# A nanobody against a putative pre-16S rRNA nuclease

Target, a putative pre-16S rRNA nuclease from Flavobacteriales (possibly one domain of it): MGRILALDYGKVRTGIAVTDTLNLIASGLTTVRTTELFDFLGEYLKKEEVETLVVGEPRQMQDKPSESEVHIAKFLAEFSKKYPEIKVARQDERFTSKLALRSMIEGGMKKKKRRDKALVDEISATLILQAYLERI

Starting nanobody (VHH): DVQLVESGGGLVQAGGSLRLSCAASGFTFSDSAMYWGRQAPGKGREWVSGINDSSSRIYYADSVKGRFTISRDNAKNTLYLQMNNLKPEDTALYYCARTTADNPFKIYWGQGTQVTVSS

Predicted structure:
């Protein structure tokens, strides 16, 4: 059984979360610069078996893709060429994970905690993965 | 110190049942995913079953599906494995296990409890 990875893909930074080996619980893994994401995945996938990559679906309104979605589509096209054995899945964030995270950050994280953008991205990836695990 | 103490193993005839227990201490049990693994003589360790913190996600190896039931009691910090319709190939040292939240690649294993199923 391979692990499940989730990405909160951003133009500058990407948050990453991973499951345990039995896909029972989600944990934050790291945040990387998006320009370094393929290098990170290359090294990680040598060491750990991954069955599915989950990428957040940040917004869908009137079927028009967001600017972030255009970048995600290009990333996924390249990812699927490099790793055709790994399934790709999307997790809708419209109503739960990102809105809840943003609300908690705005309500409970003041100026100092907001400066740790890597932690925020990592938490967002974890919430994406948690929502995916609850759906499957 | 993390401690995982298994009990409930023993000798049983094929078709019989055993219930294993794992008493946990030294970490927040109610926030942790918990696992049963086993190792038969001369073989590597394999996963048997696992359960997340809320019992909402459960894993069984194909070889034990329908015969084994994992459960947990978060108030008692105890993990259970009910083993029914036991077969000789279930003979193994059975281990309780957990991973850490900050390093999901590090596994803490208990000392194990022996299960022996006679034909």
């Amino acid at each position: 059984m391979g692990r499940i990875l989730a990405l909160d893909y951003g133009k500058v930074r990407t948050g990453i979360a991973v499951t345990d080996t039995l896909n029972l619980i989600a944990s934050g893994l790291t945040t990387v610069r998006t320009t370094e994401l393929f290098d990170f995945l290359g090294e990680y996938l040598k060491k750990e078996e991954v069955e599915t990559l989950v990428v957040g679906e940040p917004r869908q309104m009137q079927d028009k893709p967001s600017e972030s979605e255009v970048h995600i589509a290009k990333f996924l096209a390249e990812f699927s060429k490099k790793y055709p054995e790994i399934k790709v899945a999307r997790q809708d964030e419209r109503f739960t994970s990102k809105l809840a995270l943003r609300s908690m950050i705005e309500g409970g994280m003041k100026k100092k905690k907001r400066r740790d953008k890597a932690l925020v991205d990592e938490i967002s990836a974890t919430l994406i993965l948690q929502a995916y695990l609850e759906r499957i | 110190d993390v401690q995982l103490v298994e009990s409930g193993g023993g000798l049983v005839q094929a078709g019989g049942s055993l219930r294993l227990s794992c008493a946990a201490s030294g970490f927040t049990f109610s926030d942790s995913a918990m696992y049963w693994g086993r190792q038969a003589p001369g073989k590597g360790r394999e996963w048997v079953s696992g359960i997340n913190d809320s019992s909402s996600r459960i894993y069984y190896a194909d070889s034990v599906k329908g015969r084994f039931t994992i459960s947990r009691d978060n108030a008692k910090n105890t993990l259970y494995l009910q083993m029914n319709n036991l077969k000789p190939e279930d003979t193994a040292l059975y281990y309780c296990a957990r991973t850490t939240a900050d390093n999901p690649f590090k596994i803490y294993w208990g000392q194990g409890t022996q299960v022996t199923v006679s034909s």

The site centres on target loop D20–I25, its flanking strand residues V18, T19, A26 and S27, and nearby M1, R3, L133 and I136. Numbering runs sequentially along each chain, not by an antibody scheme.

Initially, binder A33, Y35, W47, N52, R57 and Y59 meet the loop, while binder F105 rests against target R3, Y44 and E48. All structures and binding changes here are computed, not measured in the lab.

## The CDR2 and CDR3 faces

Trial 1 makes G50V in CDR2, where glycine grazes target L22 and L24. How does this variant stack up against the starting design?

Result: Far behind it in predicted binding. The model finds no reliable pose, perhaps because a side chain here crowds the two leucines. G50 stays.

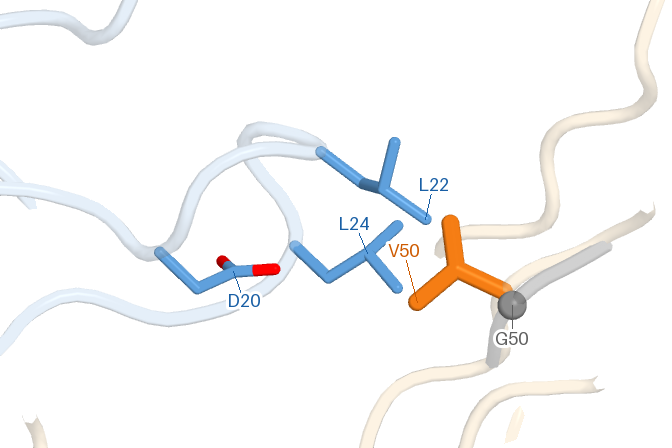
G50V on the earlier pose near target D20, L22 and L24, with the old residue gray, the new orange and the target's residues blue. Throughout, dashed lines are the polar contacts of just the one model drawn; the text goes by what most predictions agree on, which may be fewer bonds.

Trial 2 combines T99V, D102S and P104V in CDR3. T99 and D102 have no consistent target contact, and P104 only brushes target R3 and V18. Is binding worse or better?

Result: Better, by prediction, and all three mutations carry forward. V99 meets target I25, V104 makes a backbone hydrogen bond to target S27, and S102 has no steady partner. Binder A101 gains target S27 and binder F105 trades target R3 for V18 and T19, while binder A33 and N52 lose their loop contacts. Replacing proline frees a backbone NH, which may help, but no single mutation can be credited.

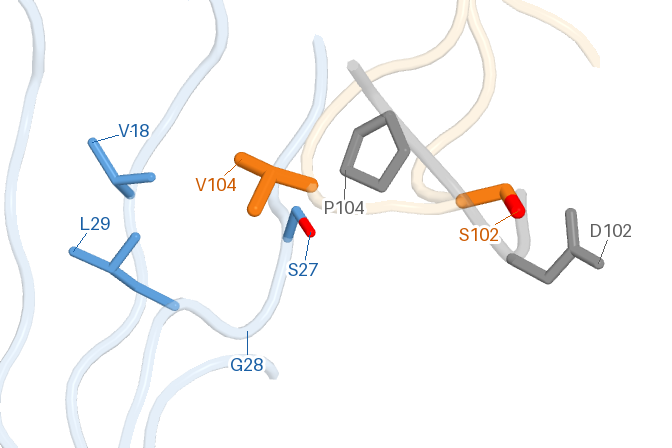
P104V and D102S near target V18, S27, G28 and L29, with the old binder laid onto the new pose.

Trial 3 makes A101M in CDR3, where alanine lies against target S27 and forms a backbone hydrogen bond to it. Would one anticipate weaker binding than in the best design so far?

Result: Yes, much weaker binding is predicted, with no dependable pose. Methionine may be too long for a spot so close to the target strand. A101 stays.

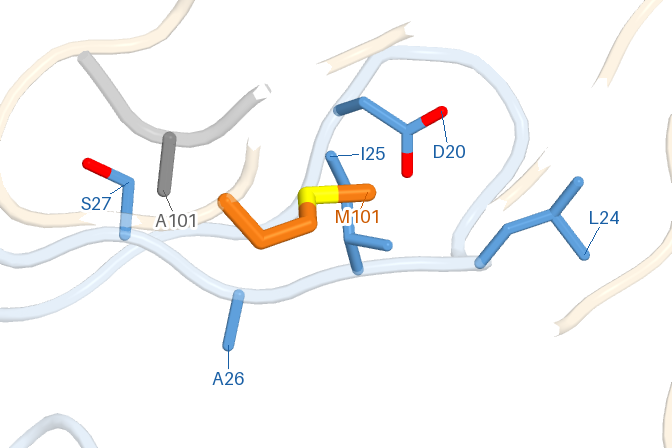
A101M on the earlier pose beside target I25, A26 and S27.

## CDR1 opposite target D20

Trial 4 makes Y35R in CDR1. The tyrosine hydrogen-bonds to target D20 and rests against D20, L22 and L24. Is the mutation likely to hurt the interaction?

Result: No, it is predicted to help, and R35 is kept. Arginine forms a salt bridge with target D20 and still touches L22, so charge pairing plausibly explains the gain. Binder A33 and N52 regain target I25 and L24 respectively, while V99 loses target I25 and V104 its hydrogen bond to target S27.

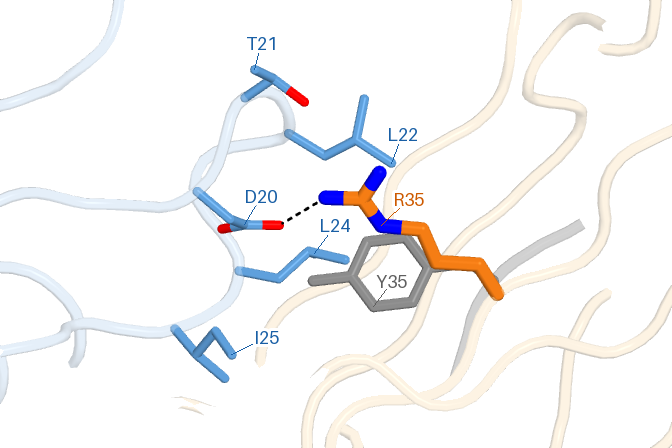
Y35R among target D20, T21, L22, L24 and I25.

Trial 5 makes R35W, replacing the arginine that pairs with target D20 and touches L22. How does it compare with the best design so far?

Result: Far behind in modelled binding, and no convincing pose emerges. Tryptophan is bulky and uncharged, so it probably suits the aspartate poorly. R35 stays.

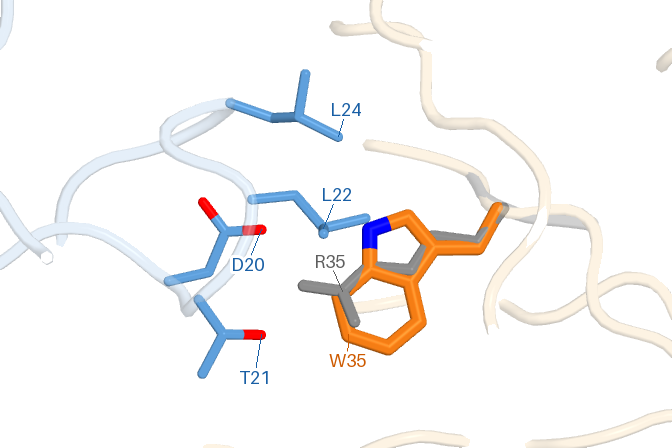
R35W on the earlier pose near target D20, T21, L22 and L24.

Trial 6 makes R35H at the same contact with target D20 and L22. Is binding worse or better?

Result: Far worse, the model predicts, again without a reliable pose. Histidine is mostly neutral and shorter than arginine or tyrosine, so it may fail to reach target D20. R35 remains.

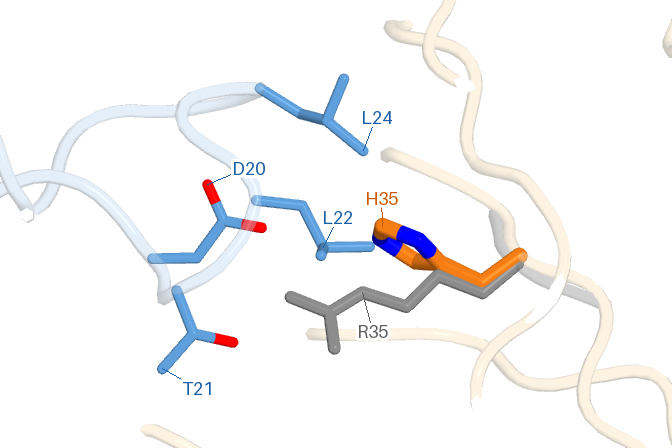
R35H on the earlier pose near target D20, T21, L22 and L24.

Trial 7 combines R35Y, A101V and F105M. R35 pairs with target D20, A101 meets target S27, and CDR3's F105 by now covers target V18–D20 and I25–S27. Would one expect weaker binding?

Result: Yes, much weaker binding is expected, and the set is dropped. The model cannot place this binder with confidence. Undoing Y35R probably contributes, but the three effects cannot be separated.

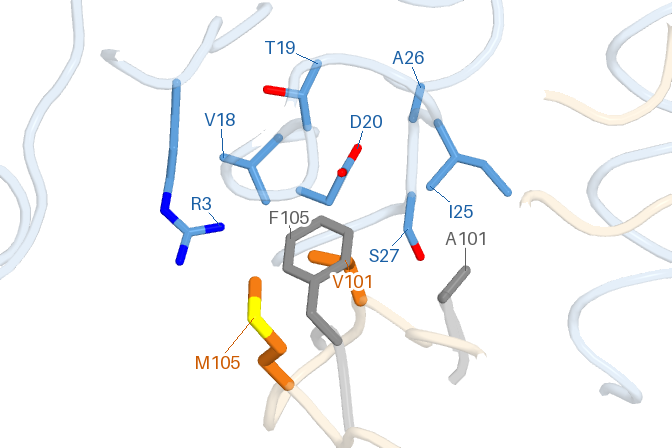
F105M and A101V with target R3, V18–D20 and I25–S27.

## CDR2 beside target M1, L22 and L24

Trial 8 makes Y59G in CDR2, where the tyrosine lies against target M1 and L22. Is this likely to hurt the interaction?

Result: Yes, it is predicted to hurt badly. Glycine loses both contacts and only skims target L24, suggesting that the ring's hydrophobic surface matters. Y59 stays.

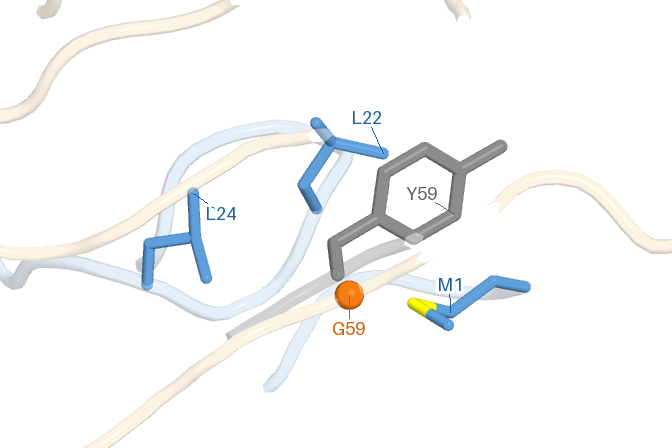
Y59G with target M1, L22 and L24.

Trial 9 makes Y59W at that same contact with target M1 and L22. How does it stack up against the best design so far?

Result: Roughly level in predicted binding, so Y59 is retained. Tryptophan keeps both contacts, and binder R57 adds one with target L24. Either aromatic ring seems able to cover this patch.

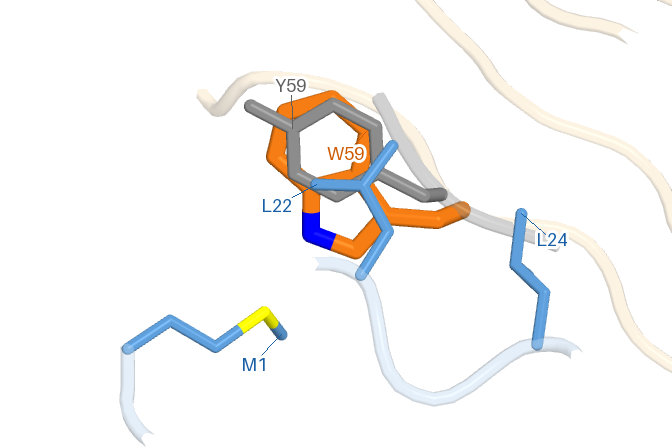
Y59W with target M1, L22 and L24.

Trial 10 makes G50L, where glycine now just brushes target L24. Is binding worse or better?

Result: Far worse in the prediction, with no trustworthy pose. As with valine, the likely trouble is lack of room beside the target loop. G50 stays.

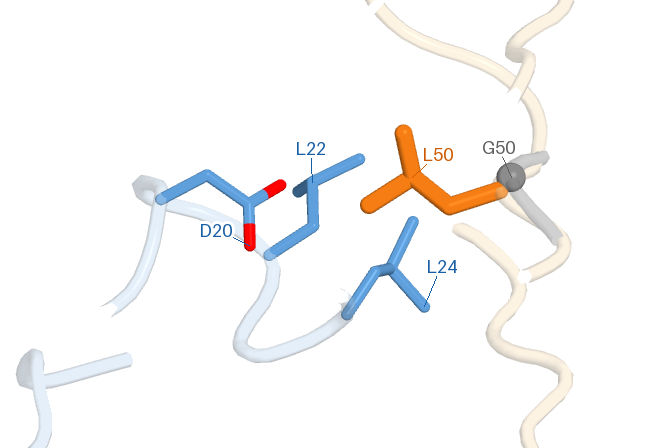
G50L on the earlier pose near target D20, L22 and L24.

## CDR3 along the target strands

Trial 11 makes F105N, replacing the ring that covers target V18–D20 and I25–S27. Would one anticipate weaker binding?

Result: No, better binding is predicted, and N105 carries forward. Asparagine hydrogen-bonds to target R3, and binder V104 picks up target V18, T19 and D20, although binder A101 loses its hydrogen bond to target S27. The valine apparently takes over the ring's packing, leaving position 105 free for a polar contact.

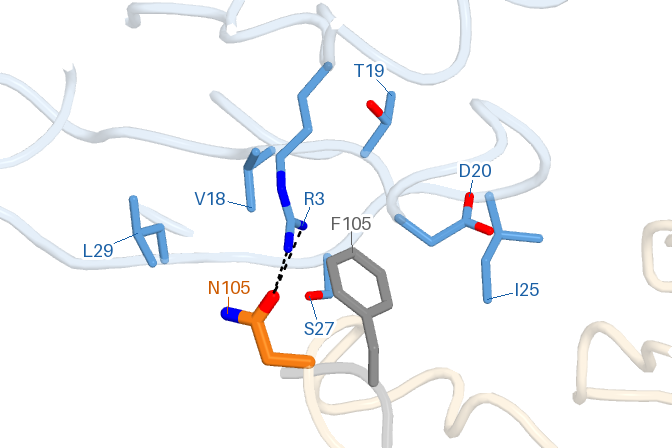
F105N with target R3, V18–D20, I25, S27 and L29.

## Position 35 together with CDR2 and CDR3

Trial 12 combines R35L, R57Q and N105D. R35 now hydrogen-bonds to target T21 besides meeting D20 and L22. CDR2's R57 hydrogen-bonds to the backbone of target N23 and L133, and N105 to target R3. Is this set likely to hurt the interaction?

Result: Yes, a large loss is predicted, and the set is dropped. No reliable pose shows why. Removing two positive charges and adding a negative one may disfavor a site containing target D20.

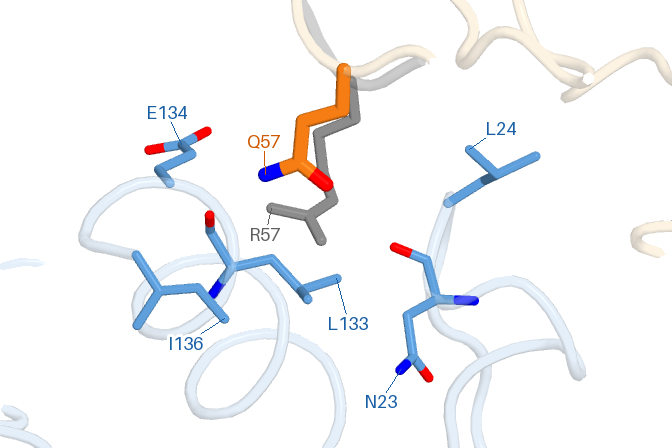
R57Q on the earlier pose near target N23, L24, L133, E134 and I136.

Trial 13 combines R35V, R57S and N103Q. R35 pairs with target D20, R57 holds the backbone of target N23 and L133, and CDR3's N103 grazes target S27. Where does this variant stand against the best design so far?

Result: Far behind in computed binding, so it is set aside. Its placement is uncertain, but valine and serine are probably too short to replace the arginines' contacts. The effect of N103Q alone is unknown.

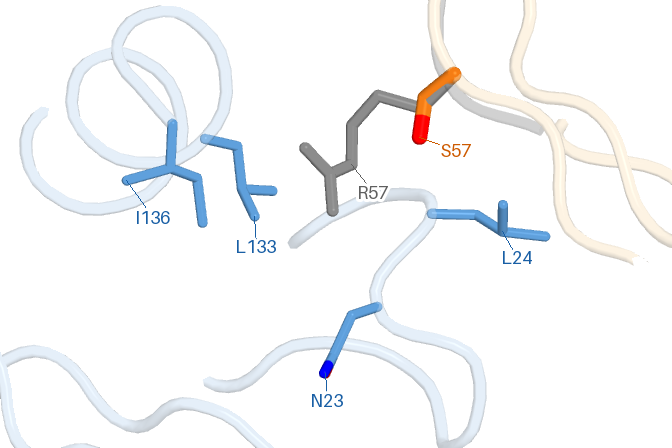
R57S on the earlier pose near target N23, L24, L133 and I136.

Trial 14 combines R35Y, D53P and N103R. R35 contacts target D20, T21 and L22, CDR2's D53 has no steady partner, and N103 brushes target S27. Is binding worse or better?

Result: Far worse, by prediction, and nothing is kept. The pose shifts: Y35 hydrogen-bonds to target D20 and touches L22 and L24, P53 meets target I25, and R103 forms a salt bridge with target E122. Binder Y59 loses target M1, and V104 loses target V18 and T19. The new contacts apparently cannot repay these losses and that of the D20 salt bridge.

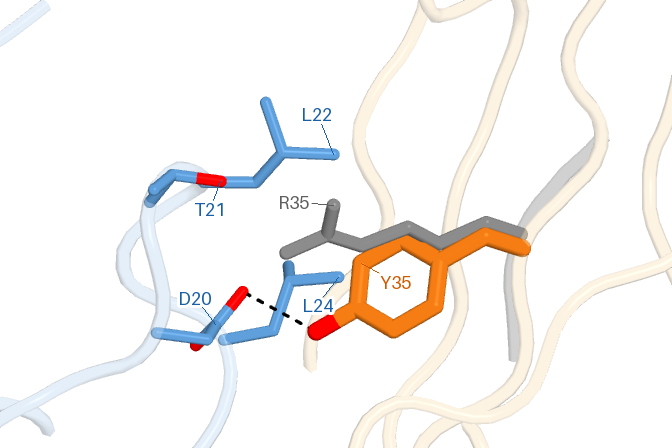
R35Y with target D20, T21, L22 and L24.

Trial 15 combines R35F, G50A and D53S. R35 pairs with target D20, G50 skims target L24, and D53 has no lasting contact. Would one expect weaker binding?

Result: Yes, much weaker binding is predicted, without a dependable pose, and the set is dropped. Losing the salt bridge and crowding position 50 are both plausible causes, though neither is isolated here.

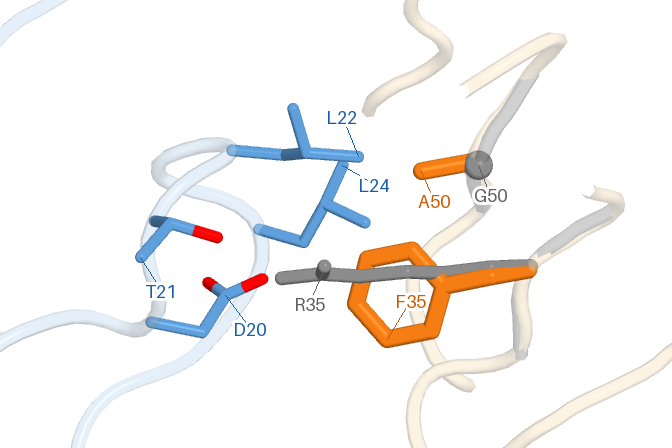
R35F and G50A on the earlier pose near target D20, T21, L22 and L24.

Trial 16 combines R35Y, R57Y and I58L. R35 pairs with target D20, R57 bonds to target N23 and L133, and CDR2's I58 lightly touches target L24. Are these mutations likely to hurt the interaction?

Result: Yes, they are predicted to hurt it greatly, and none is kept. The model offers no clear pose. Replacing both arginines probably costs polar contacts, while the share of I58L is unknown.

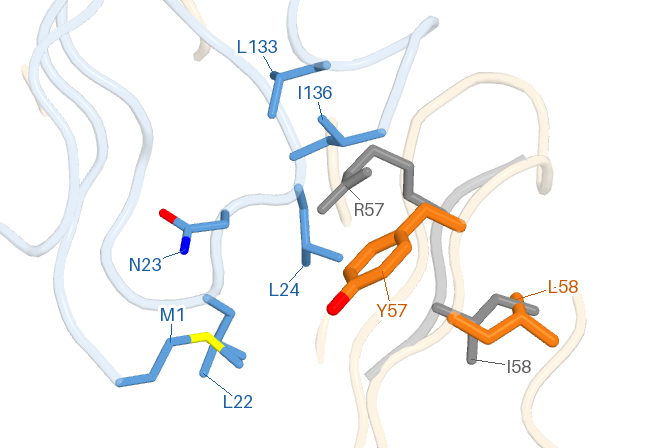
R57Y and I58L on the earlier pose near target M1, L22–L24, L133 and I136.

## The whole interface

The best design overall comes from trial 11 and carries Y35R, T99V, D102S, P104V and F105N. It is predicted to bind far better than the start, with a confidently modelled interface.

Final sequence: DVQLVESGGGLVQAGGSLRLSCAASGFTFSDSAMRWGRQAPGKGREWVSGINDSSSRIYYADSVKGRFTISRDNAKNTLYLQMNNLKPEDTALYYCARVTASNVNKIYWGQGTQVTVSS

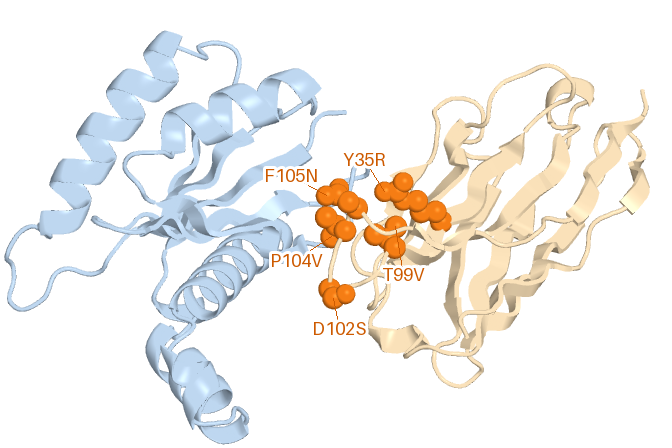
The final complex, target pale blue and binder pale orange, with side chains that differ from the start as orange spheres.

The predictions favor arginine at binder position 35, pairing with target D20 and hydrogen-bonding to T21. Around it, binder A33, W47 and N52 cover target L22, L24 and I25, and an aromatic residue at 59, tyrosine or tryptophan, covers target M1 and L22. Binder R57 holds the target backbone at N23 and L133, though it is never changed alone. In CDR3, the favored arrangement has valine at 104 against the target strands and asparagine at 105 reaching target R3.

The predictions argue against replacing binder R35 with an uncharged residue, adding a side chain at G50, putting a long one at A101, or stripping the ring from position 59.